The target is the copper amine oxidase-like N-terminal domain-containing protein from Paenibacillus rigui.

Target sequence: MIGKVVDGVVDVTVNGNKLNSQAITIDGTSYLPVRDIGNVLGLKVDYDTATGVIVNTPSTDKQDKIKELGEKSREIFEERKKINDTIILPYEIDNGKPKDDDYYGAKKKIDEMTTELNDIYNKLQEISKQK

Starting binder, a 78-residue minibinder: SVLNIVKMYKQDVEHMAKNKDLTVEAYKDAQRIVKKLKKFIKESKEAKEALKHLRTMYDILKEAYGDEVEDVEFDIDD

Folding the sequences together gives this model.
């Protein structure tokens, strides 16, 4: 673009909405600020020095958040499963082993982890309702 | 009790059905737990109730995910 003559300037309409910026035509190619198109289409336009211009749909950001919460819930789910398998199940299946401080401590930890899981599931459901 | 553990997994599946990311893994874990239970709790009322909860979890998965549940066969009604 540097050192080239602008051939023309034209209005741009996107889905019936006229943009605030005009397109510049150089050698038969029209150029428009990507942020203006993004704003009209409801896209998130960002810049990262390593990647350059980044254009995301709102659903892409939502999917990233869902993925993060999902991974955290899987971590908690797996740790709770380990406690059930190694501590709770032996007491529940072994008729001769009286329930002790280890059992009740594990039950308390499982209740806490279940509460944390339910909080994450509620966040995931709330996110799914967002536009 | 062991039945309470299976109920806990059913609650997880019910929550996860609103978010498709997690449901198949919870069912697989619940299925594994019930297989351990059948090893120790043969033809008890508790085992029959646990199997009902597994059936409920499977039905939830089929309704929510359909074809995505193809590898999660439910065959513990024997």
């Amino acid at each position: 673009m540097i050192g080239k003559v602008v051939d023309g300037v034209v209005d741009v309409t996107v889905n019936g909405n006229k943009l605030n910026s005009q397109a510049i035509t150089i050698d038969g190619t029209s150029y428009l600020p990507v942020r203006d198109i993004g704003n009209v289409l409801g896209l998130k336009v960002d810049y990262d020095t390593a990647t350059g211009v980044i254009v995301n749909t709102p659903s892409t950001d939502k999917q990233d958040k869902i993925k993060e919460l999902g991974e955290k819930s899987r971590e908690i789910f797996e740790e709770r499963k380990k406690i059930n398998d190694t501590i709770i199940l032996p007491y529940e299946i072994d008729n001769g082993k009286p329930k002790d401080d280890d059992y009740y401590g594990a039950k308390k930890k499982i209740d806490e982890m279940t509460t944390e899981l339910n909080d994450i599931y509620n966040k995931l459901q709330e996110i799914s309702k967002q536009k | 009790s062991v039945l309470n553990i299976v109920k806990m997994y059913k609650q997880d599946v019910e929550h996860m059905a609103k978010n498709k990311d997690l449901t198949v893994e919870a069912y697989k874990d619940a299925q594994r737990i019930v297989k351990k239970l059948k090893k120790f709790i043969k033809e008890s009322k508790e085992a029959k109730e646990a199997l009902k909860h597994l059936r409920t979890m499977y039905d939830i998965l089929k309704e929510a995910y359909g074809d995505e549940v193809e590898d999660v066969e439910f065959d513990i009604d024997d």

Every structure and every effect on binding below is a structure prediction model's guess, presumably a reasonable one, and none of it was measured.

## Variant 1: Ser1, Tyr9, Lys36

In this model, glycine in place of Ser1, phenylalanine in place of Tyr9 and glutamate in place of Lys36 appeared to leave the binder worse at binding the target, so the starting design stayed the incumbent. Ser1, in the N-terminal loop, hydrogen-bonded through its backbone to target Glu92. On the binder's first helix, Tyr9 packed against target Phe77, and Lys36 sat at the edge of target Asp85. The model found no convincing pose for the variant, so its new contacts can't be read. The lysine swap probably hurt, since it set a negative charge near an aspartate, but the three changes came together.

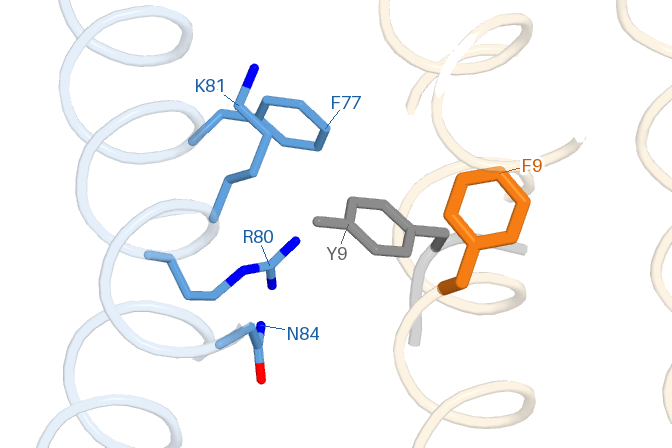
Phenylalanine in place of binder Tyr9 (old side chain gray, new one orange), with target Phe77, Arg80, Lys81 and Asn84 in blue. The close-ups each come from a single predicted structure, whose polar contacts are dashed; some don't hold up in repeat predictions, and the text doesn't count them.

## Variant 2: Ser1, Asp12, Lys18

Applied to the incumbent, threonine in place of Ser1, leucine in place of Asp12 and alanine in place of Lys18 disfavored binding, by the model's estimate. The incumbent held. Asp12, on the first helix, had packed on target Phe77 and formed a salt bridge with target Arg80, while Lys18 had lain against target Gln125. The variant gave no trustworthy pose. Leucine carries no charge, so it could not have kept the salt bridge, which is a likely part of the loss.

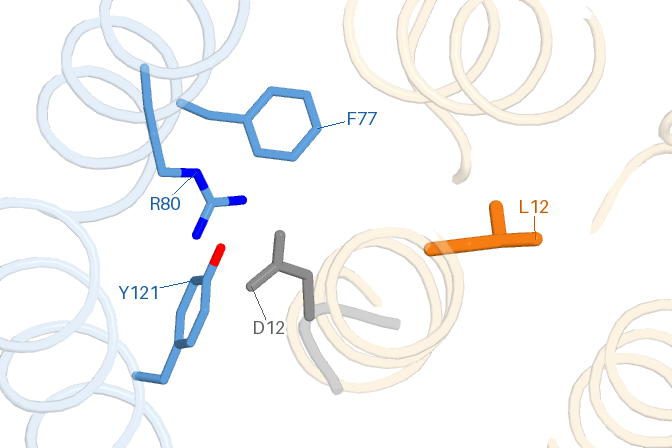
Leucine in place of binder Asp12, with target Phe77, Arg80 and Tyr121.

## Variant 3: Ile5, Tyr9, Asn19

On this prediction, valine in place of Ile5, phenylalanine in place of Tyr9 and tyrosine in place of Asn19 would make binding weaker, and the incumbent was kept. All three sit on the first helix. In the incumbent, Ile5 packed on target Leu89, Tyr9 on target Phe77 and Asn19 on target Leu124. No reliable pose came back. Tyrosine is much bulkier than asparagine and may have crowded its spot, though the bundle doesn't show which change did the damage.

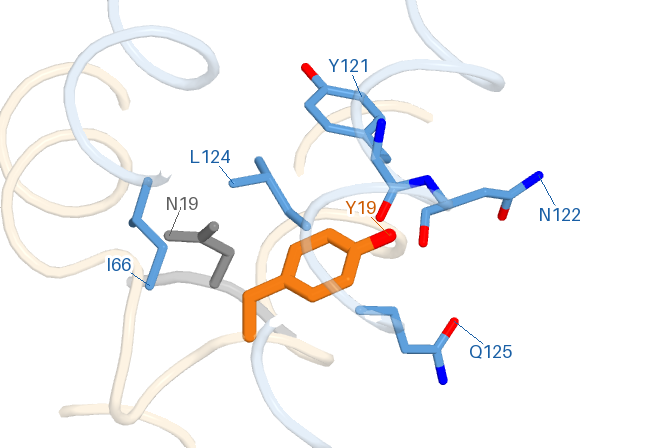
Tyrosine in place of binder Asn19, with target Ile66, Tyr121, Asn122, Leu124 and Gln125.

## Variant 4: Ile33, Phe40

The variant with lysine in place of Ile33 and valine in place of Phe40 was predicted to lose affinity for the target, so it was dropped. Phe40, late in the first helix, had packed on target Ile93. Ile33 had no steady contact with the target at this stage. The model could not place the variant confidently. Valine is smaller than phenylalanine and would probably cover less of Ile93, but the lysine may have mattered as well.

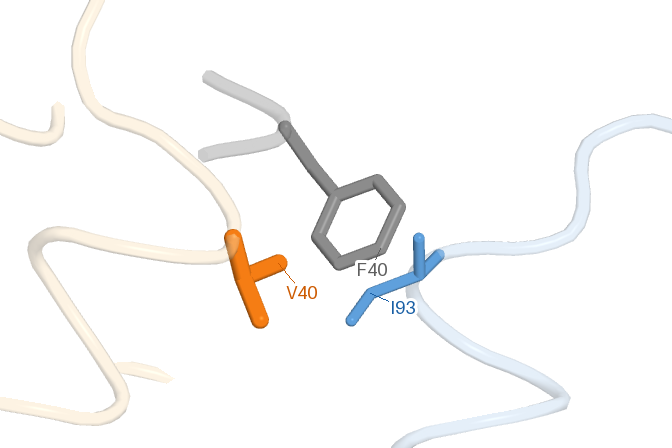
Valine in place of binder Phe40, with target Ile93.

## Variant 5: Tyr65

Phenylalanine in place of Tyr65, on its own. Predicted outcome: a large gain of affinity. This became the new incumbent. Residue 65 is on the second helix and had no steady contact with the target before or after. Elsewhere, Ile5 now also packed on target Glu92, Leu22 on target Leu124 and Ile33 on target Phe77, while Asp29 no longer packed on target Lys81. Losing a polar hydroxyl may have suited the binder's own fold, but the contacts at residue 65 don't explain the gain.

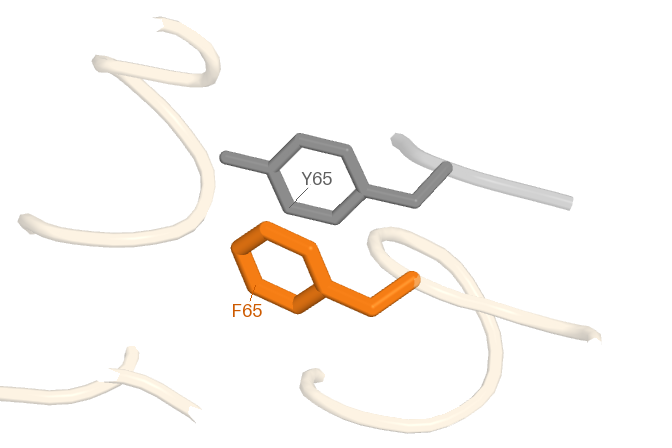
Phenylalanine in place of binder Tyr65, with no target residue close enough to be drawn.

## Variant 6: Leu37

In this model, glutamate in place of Leu37 appeared to leave the binder much worse at binding the target. The incumbent stayed. Leu37, on the first helix, had packed on target Leu89, and the variant had no dependable pose. This was a single change, so the predicted loss belongs to it. The likely reason is that a charged side chain is a poor partner for a leucine.

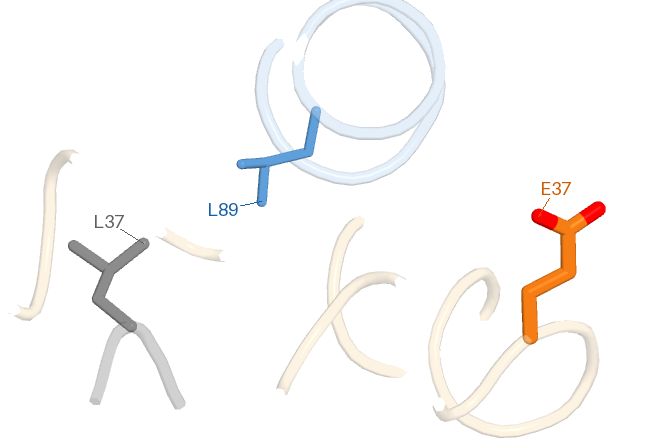
Glutamate in place of binder Leu37, with target Leu89.

## Variant 7: Glu25

Applied to the incumbent, isoleucine in place of Glu25 was binding-neutral in the prediction, and it wasn't carried forward. Glu25, on the first helix, had only grazed target Arg74, and the isoleucine made no steady contact at all. With so little touching the target there, little was probably at stake.

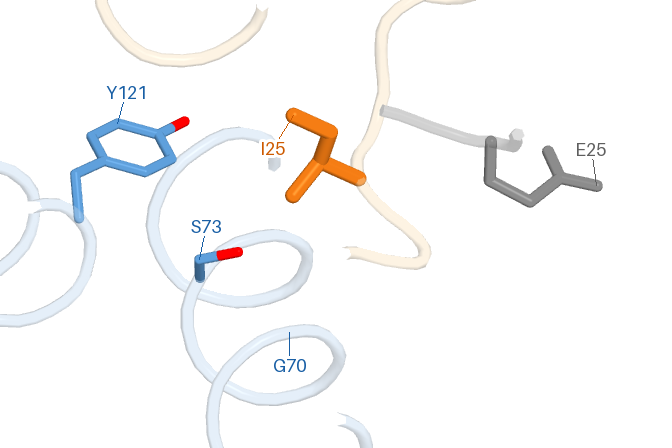
Isoleucine in place of binder Glu25, with target Gly70, Ser73 and Tyr121.

## Variant 8: Asp12, Asp29, Lys45

On this prediction, glutamate in place of Asp12, arginine in place of Asp29 and leucine in place of Lys45 would make binding much weaker, so the incumbent stood. Asp12 still held its packing on target Phe77 and its salt bridge with target Arg80. Asp29 packed on target Phe77 and Glu78, despite sharing Glu78's negative charge. Lys45, in the loop, had no steady contact. The variant's pose was not credible. Glutamate keeps the charge of Asp12 but is longer, so it may not have fitted the same space. The share of each change is unknown.

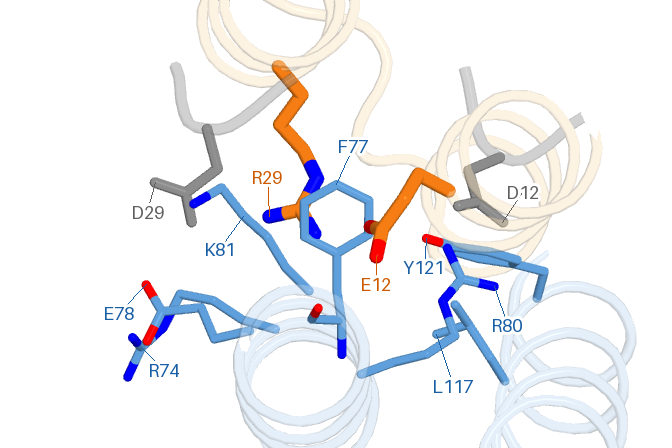
Arginine in place of binder Asp29 and glutamate in place of binder Asp12, with target Phe77, Glu78, Arg80 and Lys81 among the residues drawn.

## Variant 9: Ile5, Asp12, Glu25

The variant with asparagine in place of Ile5, tryptophan in place of Asp12 and leucine in place of Glu25 was predicted to lose a great deal of affinity for the target. It was rejected. By now Ile5 packed on target Asn84, Ile88, Leu89 and Glu92, and Asp12 still paired with Arg80. No pose could be trusted. Asparagine is polar where Ile88 and Leu89 offer greasy surface, and tryptophan can't replace a salt bridge, so either change could plausibly have contributed.

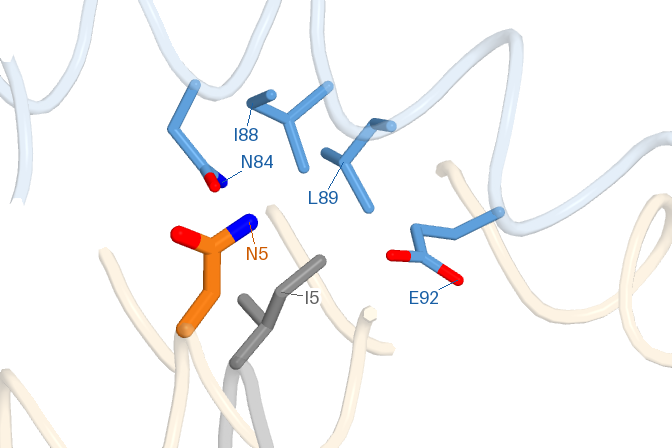
Asparagine in place of binder Ile5, with target Asn84, Ile88, Leu89 and Glu92.

## Variant 10: Val24, Ser44

Glutamate in place of Val24 and glycine in place of Ser44. Predicted outcome: a gain of affinity, and a new incumbent. Val24 is on the first helix and Ser44 in the loop after it. Neither position had a steady target contact before or after, so the contacts don't explain the gain, and the two changes can't be separated.

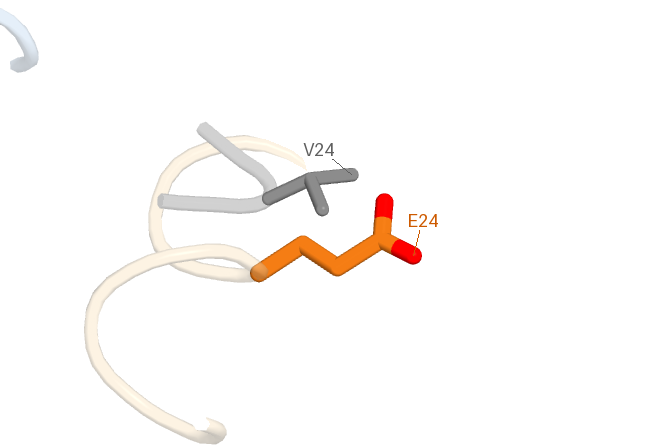
Glutamate in place of binder Val24, with no target residue close enough to be drawn.

## Variant 11: Tyr9, Lys18

In this model, phenylalanine in place of Tyr9 and arginine in place of Lys18 appeared to leave the binder much worse at binding the target. The incumbent remained. Tyr9 packed on target Phe77, and Lys18 only brushed target Gln125. Again there was no pose to rely on. Arginine keeps the positive charge of lysine, so the missing tyrosine hydroxyl is the likelier culprit, though no contact in the model shows what that hydroxyl does.

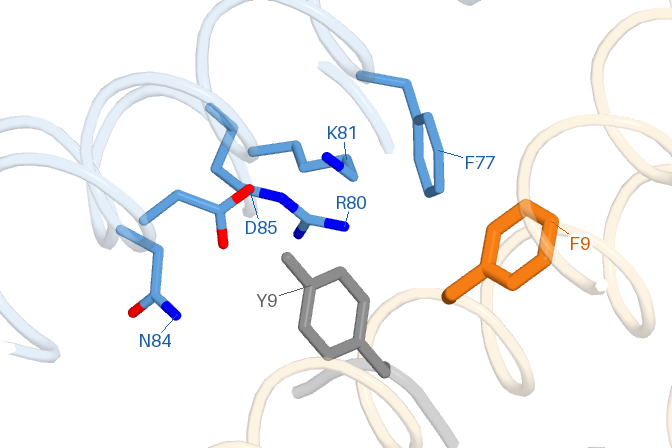
Phenylalanine in place of binder Tyr9, with target Phe77, Arg80, Lys81, Asn84 and Asp85.

## Variant 12: Tyr9, Leu22

Applied to the incumbent, asparagine in place of Tyr9 and threonine in place of Leu22 strongly disfavored binding, according to the model, and the incumbent was kept. Tyr9 had its aromatic ring on target Phe77, and Leu22, further along the same helix, packed on target Ile66 and Leu124. The variant's pose was too uncertain to read. Both replacements are smaller and more polar, which probably suits these greasy contacts badly.

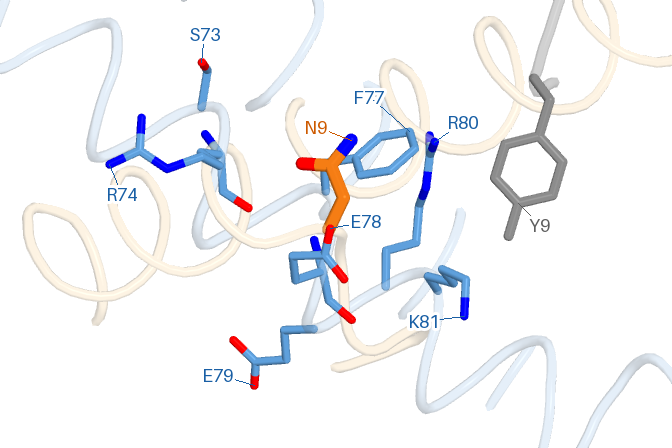
Asparagine in place of binder Tyr9, with target Phe77, Glu78, Arg80 and Lys81 among the residues drawn.

## Variant 13: Val2, Ala47, Glu68

On this prediction, leucine in place of Val2, proline in place of Ala47 and aspartate in place of Glu68 would make binding stronger, and this variant became the incumbent. Val2, at the start of the first helix, had made only marginal contact with target Leu89, Glu92 and Ile93. Leu2 packed properly on Glu92 and Ile93, probably because its side chain is larger. The two loop changes had no steady target contact, but they may have contributed too.

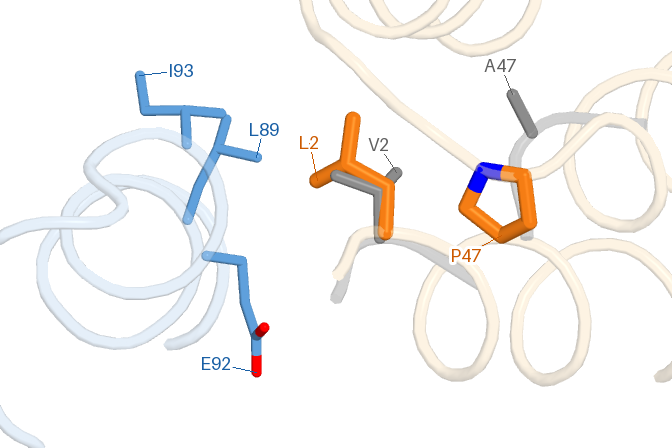
Leucine in place of binder Val2 and proline in place of binder Ala47, with target Leu89, Glu92 and Ile93.

## Variant 14: Ile5, Gln11

The variant with threonine in place of Ile5 and asparagine in place of Gln11 was predicted to lose affinity for the target, so the incumbent stayed. This time the pose was readable. Thr5 hydrogen-bonded to target Asn84 and Glu92 and still packed on Leu89, but no longer on Ile88. Asn11 gained a hydrogen bond to target Asn118. Leu2 lost its packing on Ile93, and Phe40 lost Leu89. The new hydrogen bonds probably didn't repay the lost greasy contact.

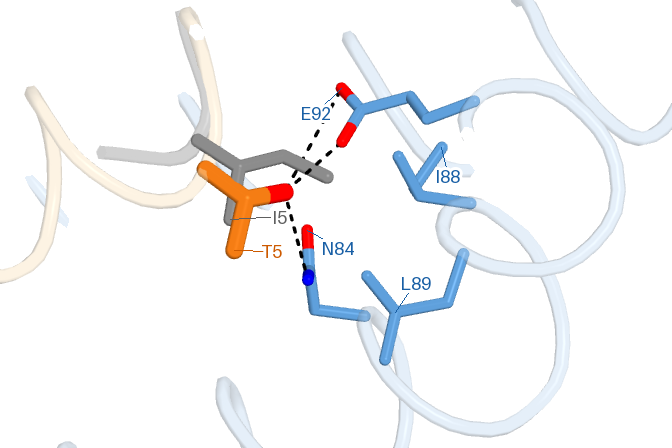
Threonine in place of binder Ile5, with target Asn84, Ile88, Leu89 and Glu92.

## Variant 15: Ile5, Lys18, Glu46

Phenylalanine in place of Ile5, valine in place of Lys18 and aspartate in place of Glu46. Predicted outcome: a large loss of affinity, with no change of incumbent. The binder shifted on the target. Phe5 kept none of Ile5's four steady contacts, and Leu2 came off Ile93, although Val18 now packed on target Gln125. Phenylalanine was probably too bulky for the space isoleucine had filled.

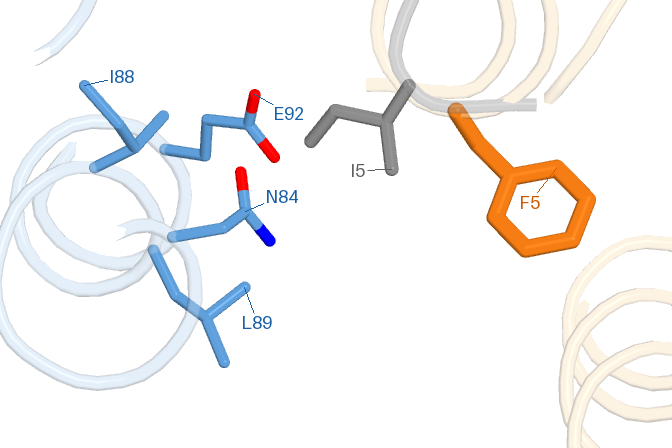
Phenylalanine in place of binder Ile5, with target Asn84, Ile88, Leu89 and Glu92.

## Variant 16: His15, Phe40

In this model, asparagine in place of His15 and isoleucine in place of Phe40 appeared to leave the binder no better or worse at binding the target, and the incumbent was retained. Asn15 kept the packing on target Tyr121 and added a hydrogen bond to target Asn118. Ile40 held on to target Ile93 but gave up Leu89, and Leu2 lost Ile93. These gains and losses may roughly have cancelled.

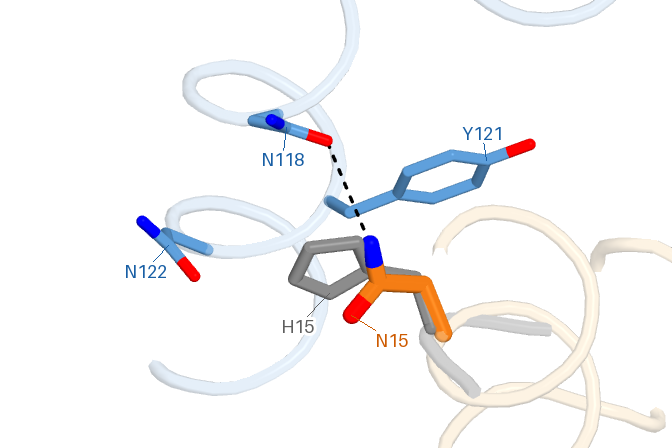
Asparagine in place of binder His15, with target Asn118, Tyr121 and Asn122.

## Variant 17: Ser1, Ile5, Thr23

Applied to the incumbent, lysine in place of Ser1, tyrosine in place of Ile5 and tyrosine in place of Thr23 strongly disfavored binding in the prediction. The incumbent stood. Thr23 had packed on target Tyr121, and Ile5 still covered its four target residues. No pose was reliable. Two small or medium side chains became large ones, so crowding is a fair guess.

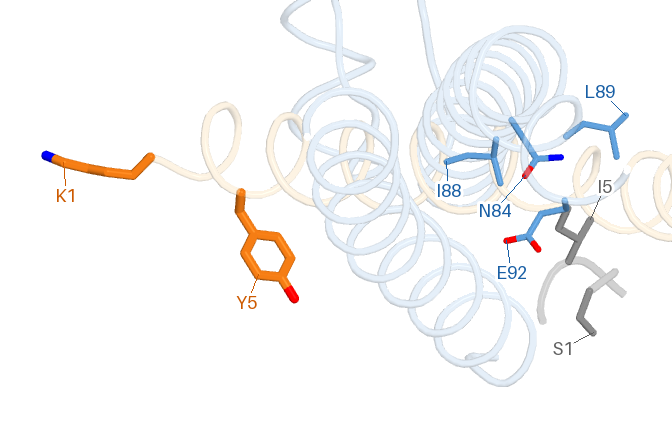
Tyrosine in place of binder Ile5 and lysine in place of binder Ser1, with target Asn84, Ile88, Leu89 and Glu92.

## Variant 18: Asp29, Ile33, Leu37

On this prediction, leucine in place of Asp29, phenylalanine in place of Ile33 and methionine in place of Leu37 would make binding much weaker, and the incumbent was unchanged. Leu29 packed on target Phe77 and Glu78, and Met37 packed on target Leu89. Phe33, however, lost Ile33's packing on Phe77 and only skimmed Lys81 and Asn84. The larger ring probably fitted less well, but that alone may not account for so large a loss.

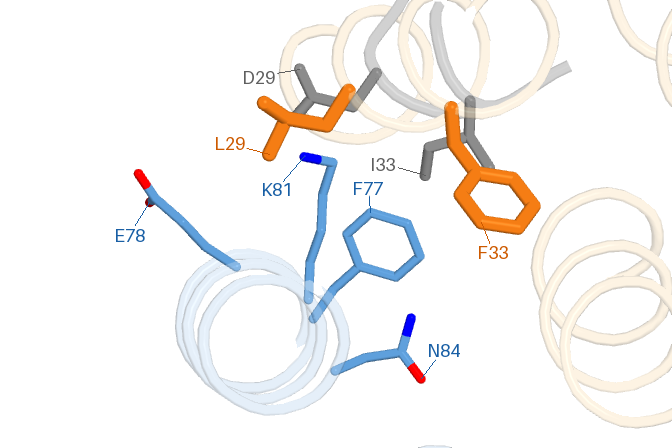
Leucine in place of binder Asp29 and phenylalanine in place of binder Ile33, with target Phe77, Glu78, Lys81 and Asn84.

## The best design and what the target wants

The best design overall was the variant 13 binder, which also carries the changes from variants 5 and 10. It was predicted to bind far better than the starting design.

Final binder: SLLNIVKMYKQDVEHMAKNKDLTEEAYKDAQRIVKKLKKFIKEGKEPKEALKHLRTMYDILKEAFGDDVEDVEFDIDD

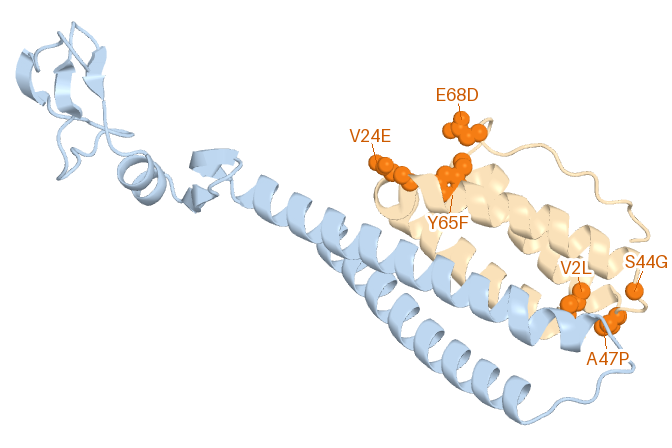
The whole final complex, with the target pale blue, the binder pale orange and the side chains that differ from the start as orange spheres.

The predictions favor a first helix that lays a mostly greasy face along the target's helices. Position 5 wants isoleucine: valine, asparagine, threonine, phenylalanine and tyrosine all came in losing variants, though never alone. Position 9 wants tyrosine against target Phe77, since phenylalanine and asparagine fared badly in every combination. Position 12 favors aspartate, which pairs with target Arg80; leucine, glutamate and tryptophan all sat in losing bundles.

Leucine suits position 2, beside target Glu92 and Ile93, and position 22, beside Ile66 and Leu124. Position 33 favors isoleucine over lysine or phenylalanine, again from mixed variants. Position 37 should not carry glutamate, which is the clearest warning here because it was tested alone. Position 40 needs a greasy side chain, and isoleucine seemed tolerable there alongside asparagine at position 15.

Avoid putting polar groups against the target's leucines and isoleucines, oversizing snug positions, or giving up the Arg80 salt bridge. Don't ignore residues away from the interface, either: phenylalanine at position 65 brought a large predicted gain without touching the target.